# Mutating a minibinder against a bacterial globin

The target is a globin from Pseudomonadota, or possibly one domain of it.

Target sequence: MKDIAQAIGRATVDAVVADFYTRVRAHPRLSIPFARVADWPRHEAHIAHFWWTSLGGERYLDVDYRVGPKHVEVGVTDALLDDWLALFATTLADHLPDELAAPWYERAARIGQSLLFLAAFAGHPHGGAPGGRA

Starting binder, the first template: NEEEEEDKEFLEKLKEKLFEQVQKVKKLYGRENYEAAKEELKRVIEGFKDLFKFFMPEEIFKELEKLLEEVEKELNQ

Modelled complex:
């Protein structure tokens, strides 16, 4: 099985992450939950490392990963996730051919679904009236 | 120590919620949306592995993996 991280390359992973979060900061809706980030270069370096290793790359940062439940308690909604994934898809397409962008996008989408699940058990998911199809 | 206890408390709450969701999915057996609900929960499980591999100490992540394996096994019965 091909190593997706090596096929993409670390420089490209770094570039995608930097470009994506530049777009996030300029986005009318996505910028709001990210307004509390105090140190963007450090934040982006950690996110790039996360994606690099998630895609099969070897670890290159000695980072304390006890960022834990605090980060997973943010109020992710279906609408916010849709915006995030749409912006991410566009960013990936600007940097990568479809063959490399697709598996990265799929992994991001899976993580997004897990975050929605966590938001649901925090009590006020999806803008107030969760679970009802009525 | 306090961080570790918070992580273990989180894992216990997560296990409870995931098993609740497994039971809801199982109640859909034989209905048109069963397979979609089952696949959605499997994606949530995989997403947790992807998310927490790097946000938890190795020992706690191994506990998470065991928990997720139990959930997936119950889902596939």
């Amino acid at each position: 099985m091909k190593d997706i991280a090596q096929a993409i390359g670390r420089a490209t992973v770094d570039a995608v992450v930097a470009d994506f979060y530049t777009r996030v900061r300029a986005h009318p809706r996505l910028s709001i939950p990210f307004a509390r980030v105090a140190d963007w270069p450090r934040h982006e370096a950690h996110i790039a490392h996360f994606w690099w290793t998630s895609l099969g790359g070897e670890r290159y940062l000695d980072v304390d990963y006890r960022v834990g439940p605090k980060h997973v308690e943010v109020g992710v909604t279906d609408a916010l996730l849709d915006d995030w994934l749409a912006l991410f898809a566009t960013t990936l397409a600007d940097h990568l051919p479809d063959e490399l962008a697709a598996p990265w996008y799929e992994r991001a989408a899976r993580i997004g679904q897990s975050l929605l699940f966590l938001a649901a058990f925090a009590g006020h998911p999806h803008g107030g009236a969760p679970g009802g199809r009525a | 120590n306090e961080e570790e206890e918070e992580d273990k408390e989180f894992l216990e709450k997560l296990k409870e919620k995931l098993f609740e969701q497994v039971q809801k999915v199982k109640k859909l057996y034989g209905r048109e949306n069963y397979e979609a609900a089952k696949e959605e929960l499997k994606r949530v499980i995989e997403g947790f592995k992807d998310l927490f591999k790097f946000f938890m100490p190795e020992e706690i992540f191994k506990e998470l993996e065991k928990l997720l394996e139990e959930v997936e096994k119950e889902l596939n019965q």

All structures and binding effects described here are computed predictions, however plausible, and have not been measured.

## L18V

What happens when binder L18, in helix 1, shrinks to valine?

The variant is predicted to bind worse. Valine still touches target F117, but binder L14 loses its contact with that ring, suggesting that the longer leucine supports the packing around it.

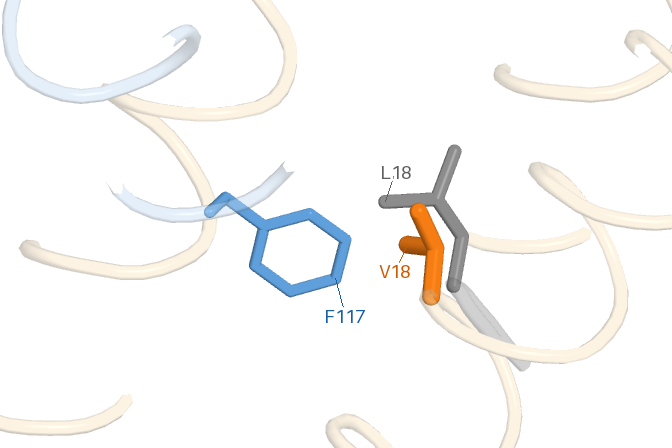
L18V beside target F117, with the old side chain gray, the new one orange and target residues blue. Dashes in these pictures mark polar contacts in a single prediction; only those that persist from model to model count as bonds in the text.

## L51N

How does asparagine fare in place of binder L51, in helix 2?

Predicted binding is much weaker. Asparagine keeps leucine's contact with target I111 and adds a hydrogen bond to target R107, but binder D50 loses its salt bridge to that arginine. A polar amide probably suits this hydrophobic contact poorly.

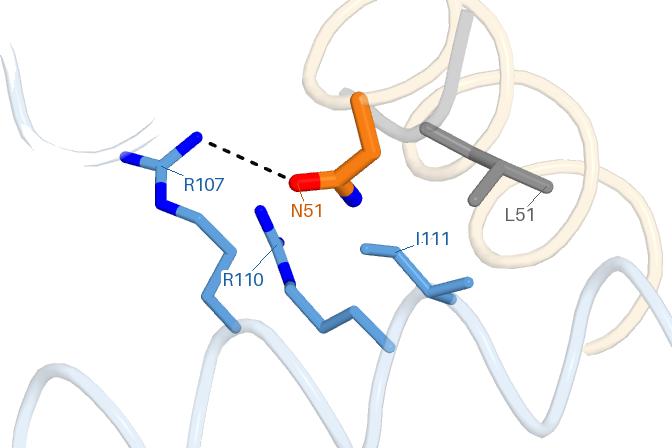
L51N near target R107, R110 and I111.

## F10R

Can arginine stand in for binder F10, in helix 1?

The mutation is predicted to be strongly deleterious. Phenylalanine rests against target P69, L118 and F121, whereas the variant cannot be placed reliably. That nonpolar patch seems to prefer a ring to a flexible, charged chain.

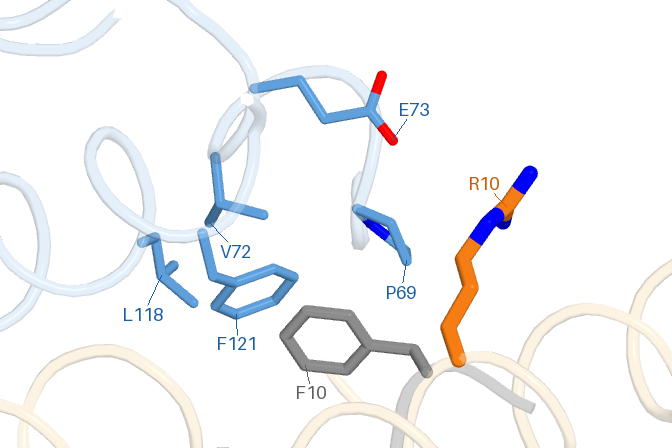
F10R overlaid on the template's pose, near target P69, L118 and F121.

## E46D, F52W and F54Y

What comes of shortening an acid and enlarging two aromatics in binder helix 2?

The result is a large predicted loss. Binder position 46 gives up a marginal contact with target R110, and position 52 leaves target V72. Position 54 moves from target T53 to F50, hydrogen bonding to target S54 and R107. The pose shifts, and binder L14, K17 and L18 all leave target F117. No single mutation can be blamed.

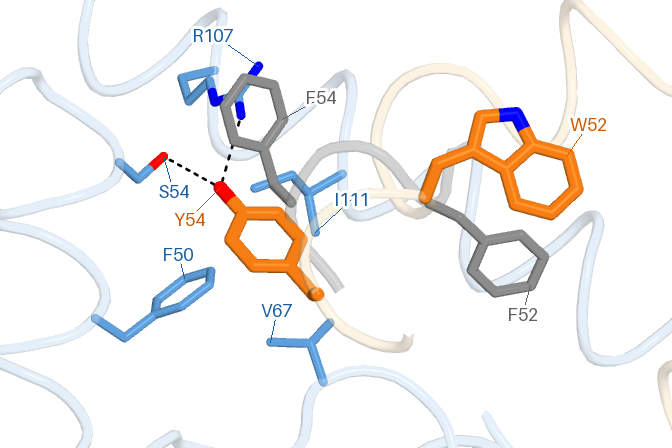
F54Y and F52W among target F50, S54, V67, R107 and I111.

## F52Y

Does adding a hydroxyl to binder F52 matter?

It is predicted to improve binding, and this variant becomes the template. The ring trades target V72 for P69, a proline that also gains binder F55 and loses binder F10 as partners. The benefit may come from this repacking, since no new hydrogen bond to the target appears.

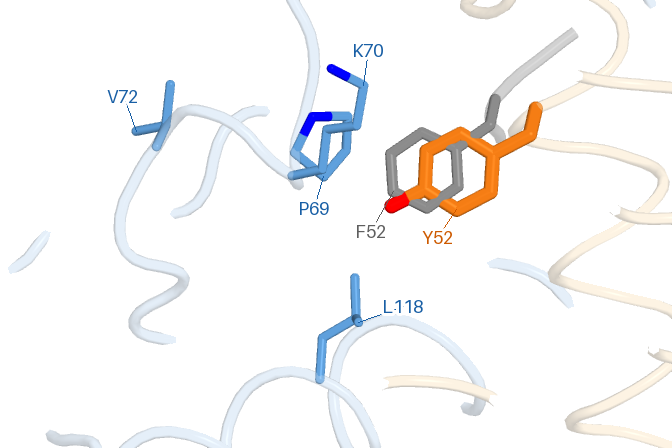
F52Y beside target P69, K70, V72 and L118.

## F48T, Y52M and F54R

What if three rings in binder helix 2 are replaced together?

The variant is predicted to bind far worse, with no dependable placement. In the template, binder F48 lies against target S114, F117 and L118, binder Y52 against target P69, and binder F54 against target H49, F50, T53 and V63. Losing so much aromatic packing is a likely cause, though the individual effects are inseparable.

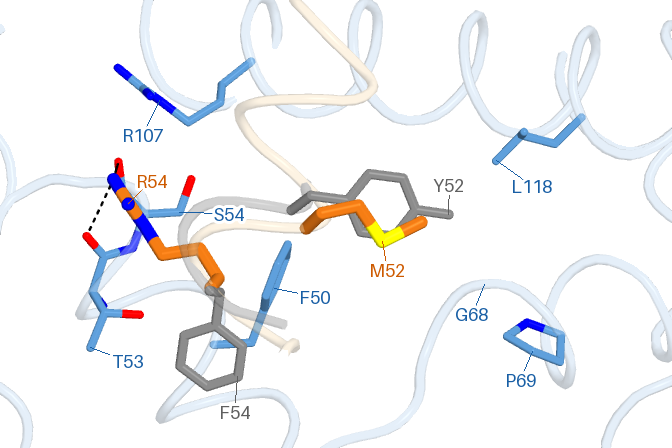
F54R and Y52M with target F50, T53, P69 and L118.

## F10A

How does the binder respond when its F10 is trimmed to alanine?

Predicted binding falls sharply, and the pose becomes uncertain. The template's ring contacts target K70, L118 and F121, which a methyl group could hardly span. Together with F10R, this suggests that the position needs hydrophobic bulk.

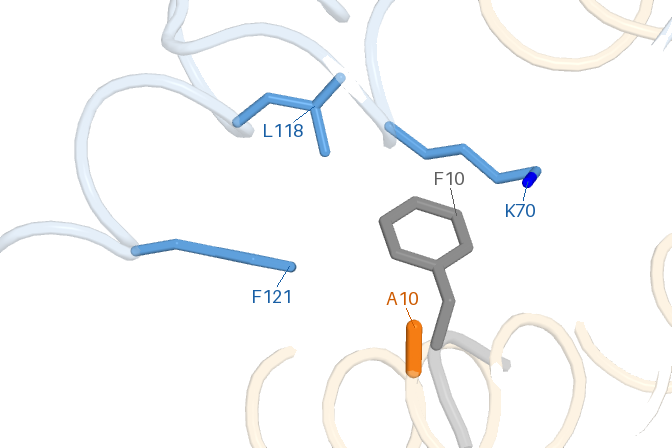
F10A overlaid on the template's pose, near target K70, L118 and F121.

## F54Y

What does tyrosine at binder position 54 do on its own?

It is predicted to be beneficial and joins the template. The ring keeps target H49, F50 and V63, releases target T53, and gains a hydrogen bond to H49. Adding a polar bond while preserving most packing plausibly explains the gain. The earlier triple mutant containing F54Y was thus a poor guide to its effect here.

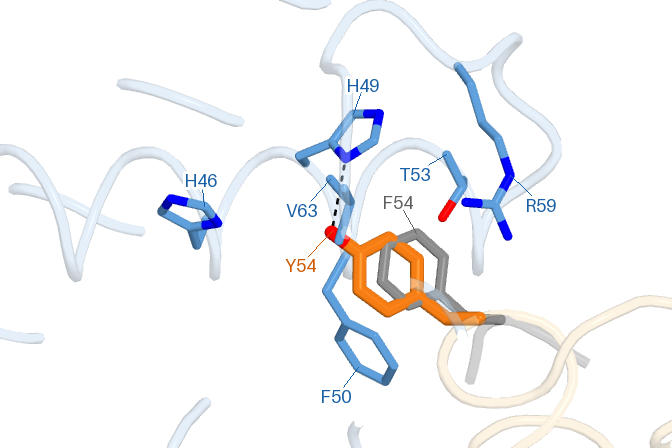
F54Y among target H49, F50, T53 and V63.

## V44I, F55Y and M56L

How do three conservative mutations in binder helix 2 and the following loop add up?

They are predicted to impair binding severely, leaving no trustworthy model of the complex. Beforehand, binder V44 meets target Q113 and F117, binder F55 sits against target F50, G68 and P69, and binder M56 grazes target Y65. This variant alone cannot show which change matters.

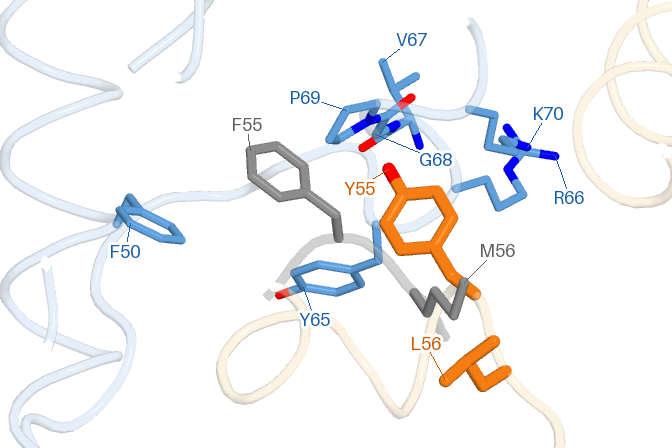
F55Y and M56L overlaid on the template's pose, near target F50, Y65, G68 and P69.

## F55Y

What happens when the binder carries only F55Y from that set?

Again there is a large predicted loss and no reliable pose, so this mutation could account for the previous result. The site formed by target F50, G68 and P69 may offer a hydroxyl neither room nor a partner, unlike the site around neighboring binder Y54.

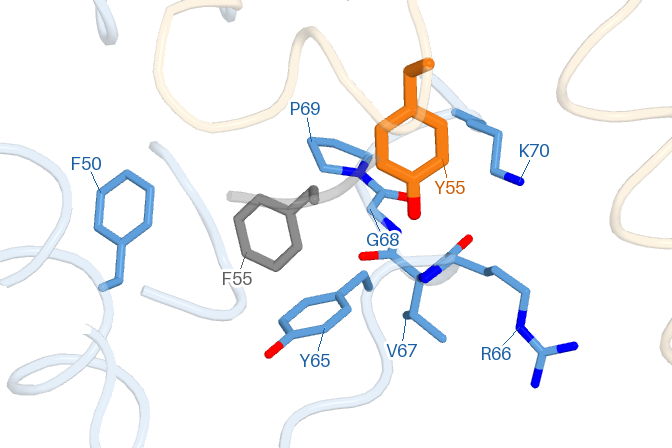
F55Y overlaid on the template's pose, near target F50, G68 and P69.

## R43N, D50E and E58P

What follows from changing three charged binder residues in helices 2 and 3?

Predicted binding is stronger, and all three mutations enter the template. Binder N43 stays against target R110 but lacks arginine's salt bridge to target E106. Binder E50 retains packing with target R107 and I111 and a salt bridge to target R110, losing the one to R107. Binder P58 brushes target Y65, where glutamate had no lasting contact, and binder D7 gains a salt bridge to target R66. These mixed changes do not clearly explain the gain or single out a mutation.

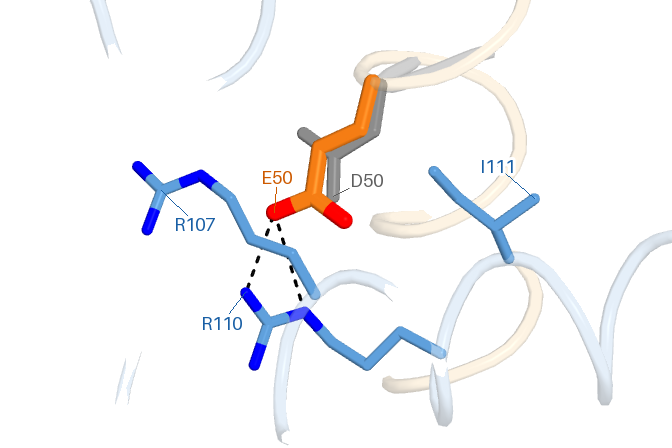
D50E beside target R107, R110 and I111.

## V44I

Does one extra carbon at binder position 44 make a difference?

The mutation is predicted to be neutral, so the template keeps valine. Both residues contact target Q113 and F117 and make a backbone hydrogen bond to target S114. Binder E50 picks up a salt bridge to target R107, without evident benefit.

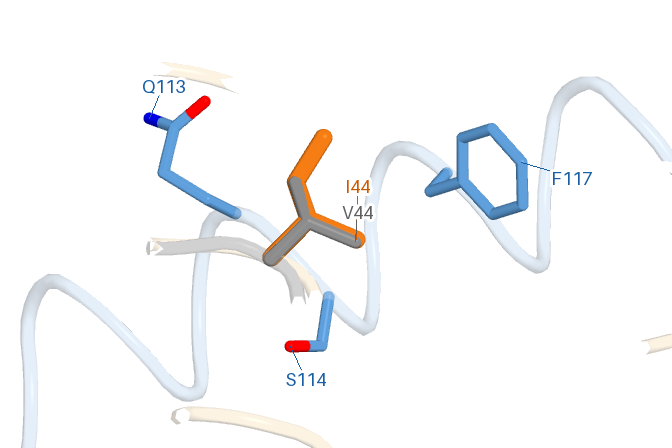
V44I beside target Q113, S114 and F117.

## E6D, L18F and Y52M

How do two mutations in binder helix 1 combine with methionine at position 52?

The variant is predicted to bind much worse. Binder position 6 remains peripheral, binder F18 keeps leucine's contact with target F117, and binder M52 settles against target P69, which tyrosine now only skims. Elsewhere, binder D7, F10 and K17 lose target R66, L118 and F117, respectively. The combination may loosen helix 1.

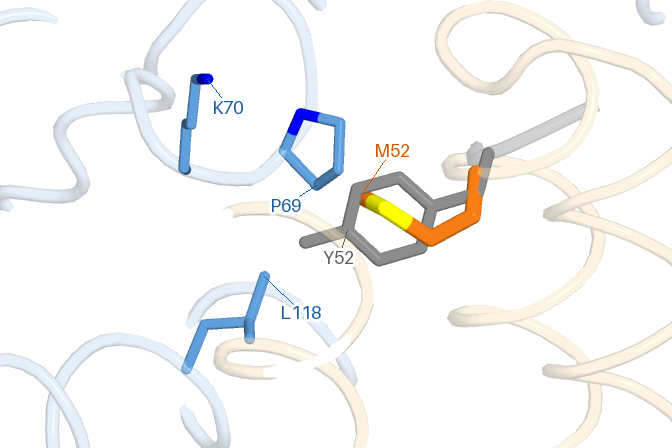
Y52M near target P69, K70 and L118.

## K13Y, N43W and E50W

What if three polar binder residues become large aromatics?

Together they are predicted to be highly deleterious. Binder position 13 exchanges packing against target F121 for a hydrogen bond to its backbone. The tryptophans preserve contacts with target R107, R110 and I111, but binder position 50 loses its salt bridge to R110. Removing an acid beside two arginines may contribute, though that change is never tested alone.

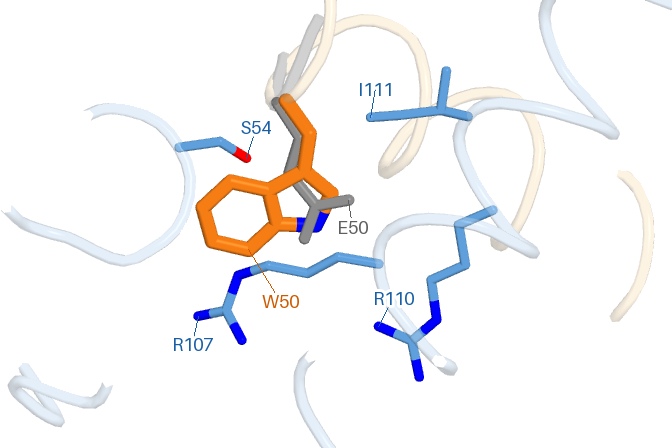
E50W among target S54, R107, R110 and I111.

## L18F, F55D and P57A

What is the effect of a ring at binder position 18, an acid at 55 and alanine at 57?

Predicted binding is far weaker. Binder F18 leaves target F117, and binder A57 loses proline's contacts with target Y65 and R66. Binder D55 abandons target F50, G68 and P69, merely brushing Y65, while binder Y54 loses its hydrogen bond to target H49. Charge at a hydrophobic site is one plausible cause among several.

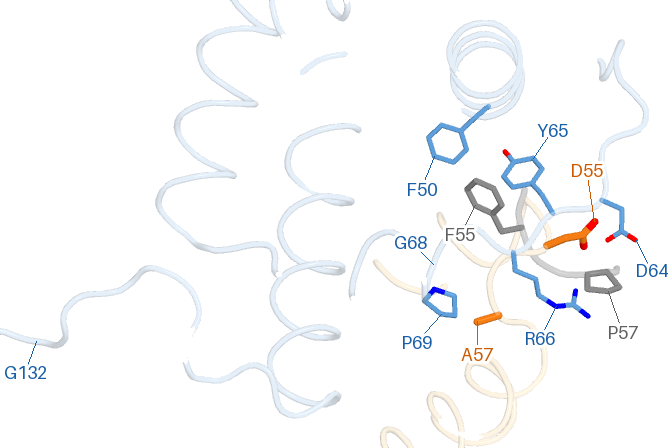
F55D and P57A near target F50, Y65, R66, G68 and P69.

## M56W

How does tryptophan fare in place of M56 in the binder's loop?

It is predicted to impair binding. Like methionine, it only grazes target Y65, while binder F10 loses target K70 and binder L51 and F55 lose target P69. The bulk appears to disturb existing packing while adding little.

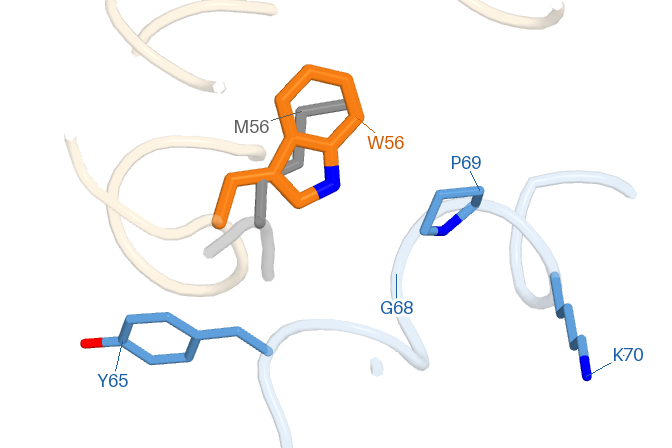
M56W near target Y65, G68, P69 and K70.

## F48Y

What does a hydroxyl on binder F48 bring?

It brings a large predicted loss. Tyrosine still contacts target S114 and F117 and adds hydrogen bonds to the target backbone at S114 and L118, but packing against L118 disappears. The new bonds probably cannot repay the lost packing and the cost of burying a polar group.

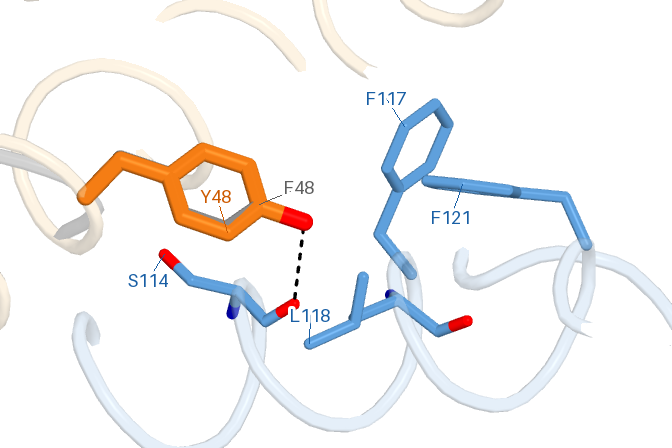
F48Y among target S114, F117, L118 and F121.

## F52Y, F54Y, R43N, D50E and E58P together

The best design carries these five mutations and is predicted to bind far better than the start, with a confidently modelled interface.

Final sequence: NEEEEEDKEFLEKLKEKLFEQVQKVKKLYGRENYEAAKEELKNVIEGFKELYKYFMPPEIFKELEKLLEEVEKELNQ

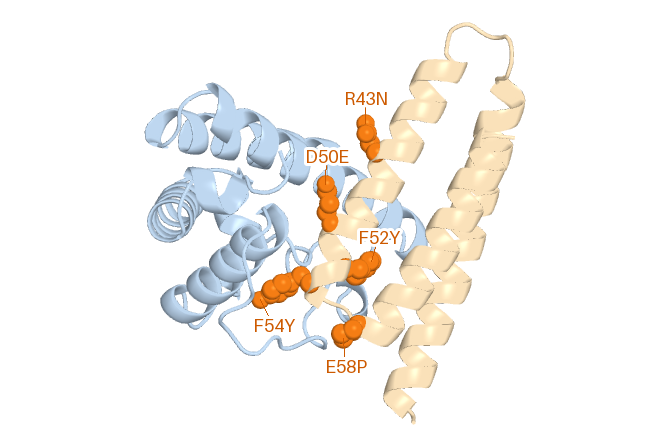
The final complex, with the target pale blue, the binder pale orange and side chains that differ from the start as orange spheres.

The predictions favor a hydrophobic binder face built on three phenylalanines: F10 against target K70 and L118, F48 against target S114, F117 and L118, and F55 against target F50, G68 and P69. Leucine suits binder positions 18 and 51, beside target F117 and I111, while position 44 accepts valine or isoleucine.

Tyrosine is favored at binder positions 52 and 54, the latter hydrogen bonding to target H49. The favored design also pairs acids with target bases: binder E3 and D7 with target R66, and binder E50 with target R110. Binder N43, E50 and P58 are supported only as a group.

In the binder, the predictions argue against hydroxyls on F48 or F55, alanine or arginine at 10, valine at 18, asparagine at 51 and tryptophan at 56. An added hydrogen bond appears worthwhile only where the surrounding packing largely survives.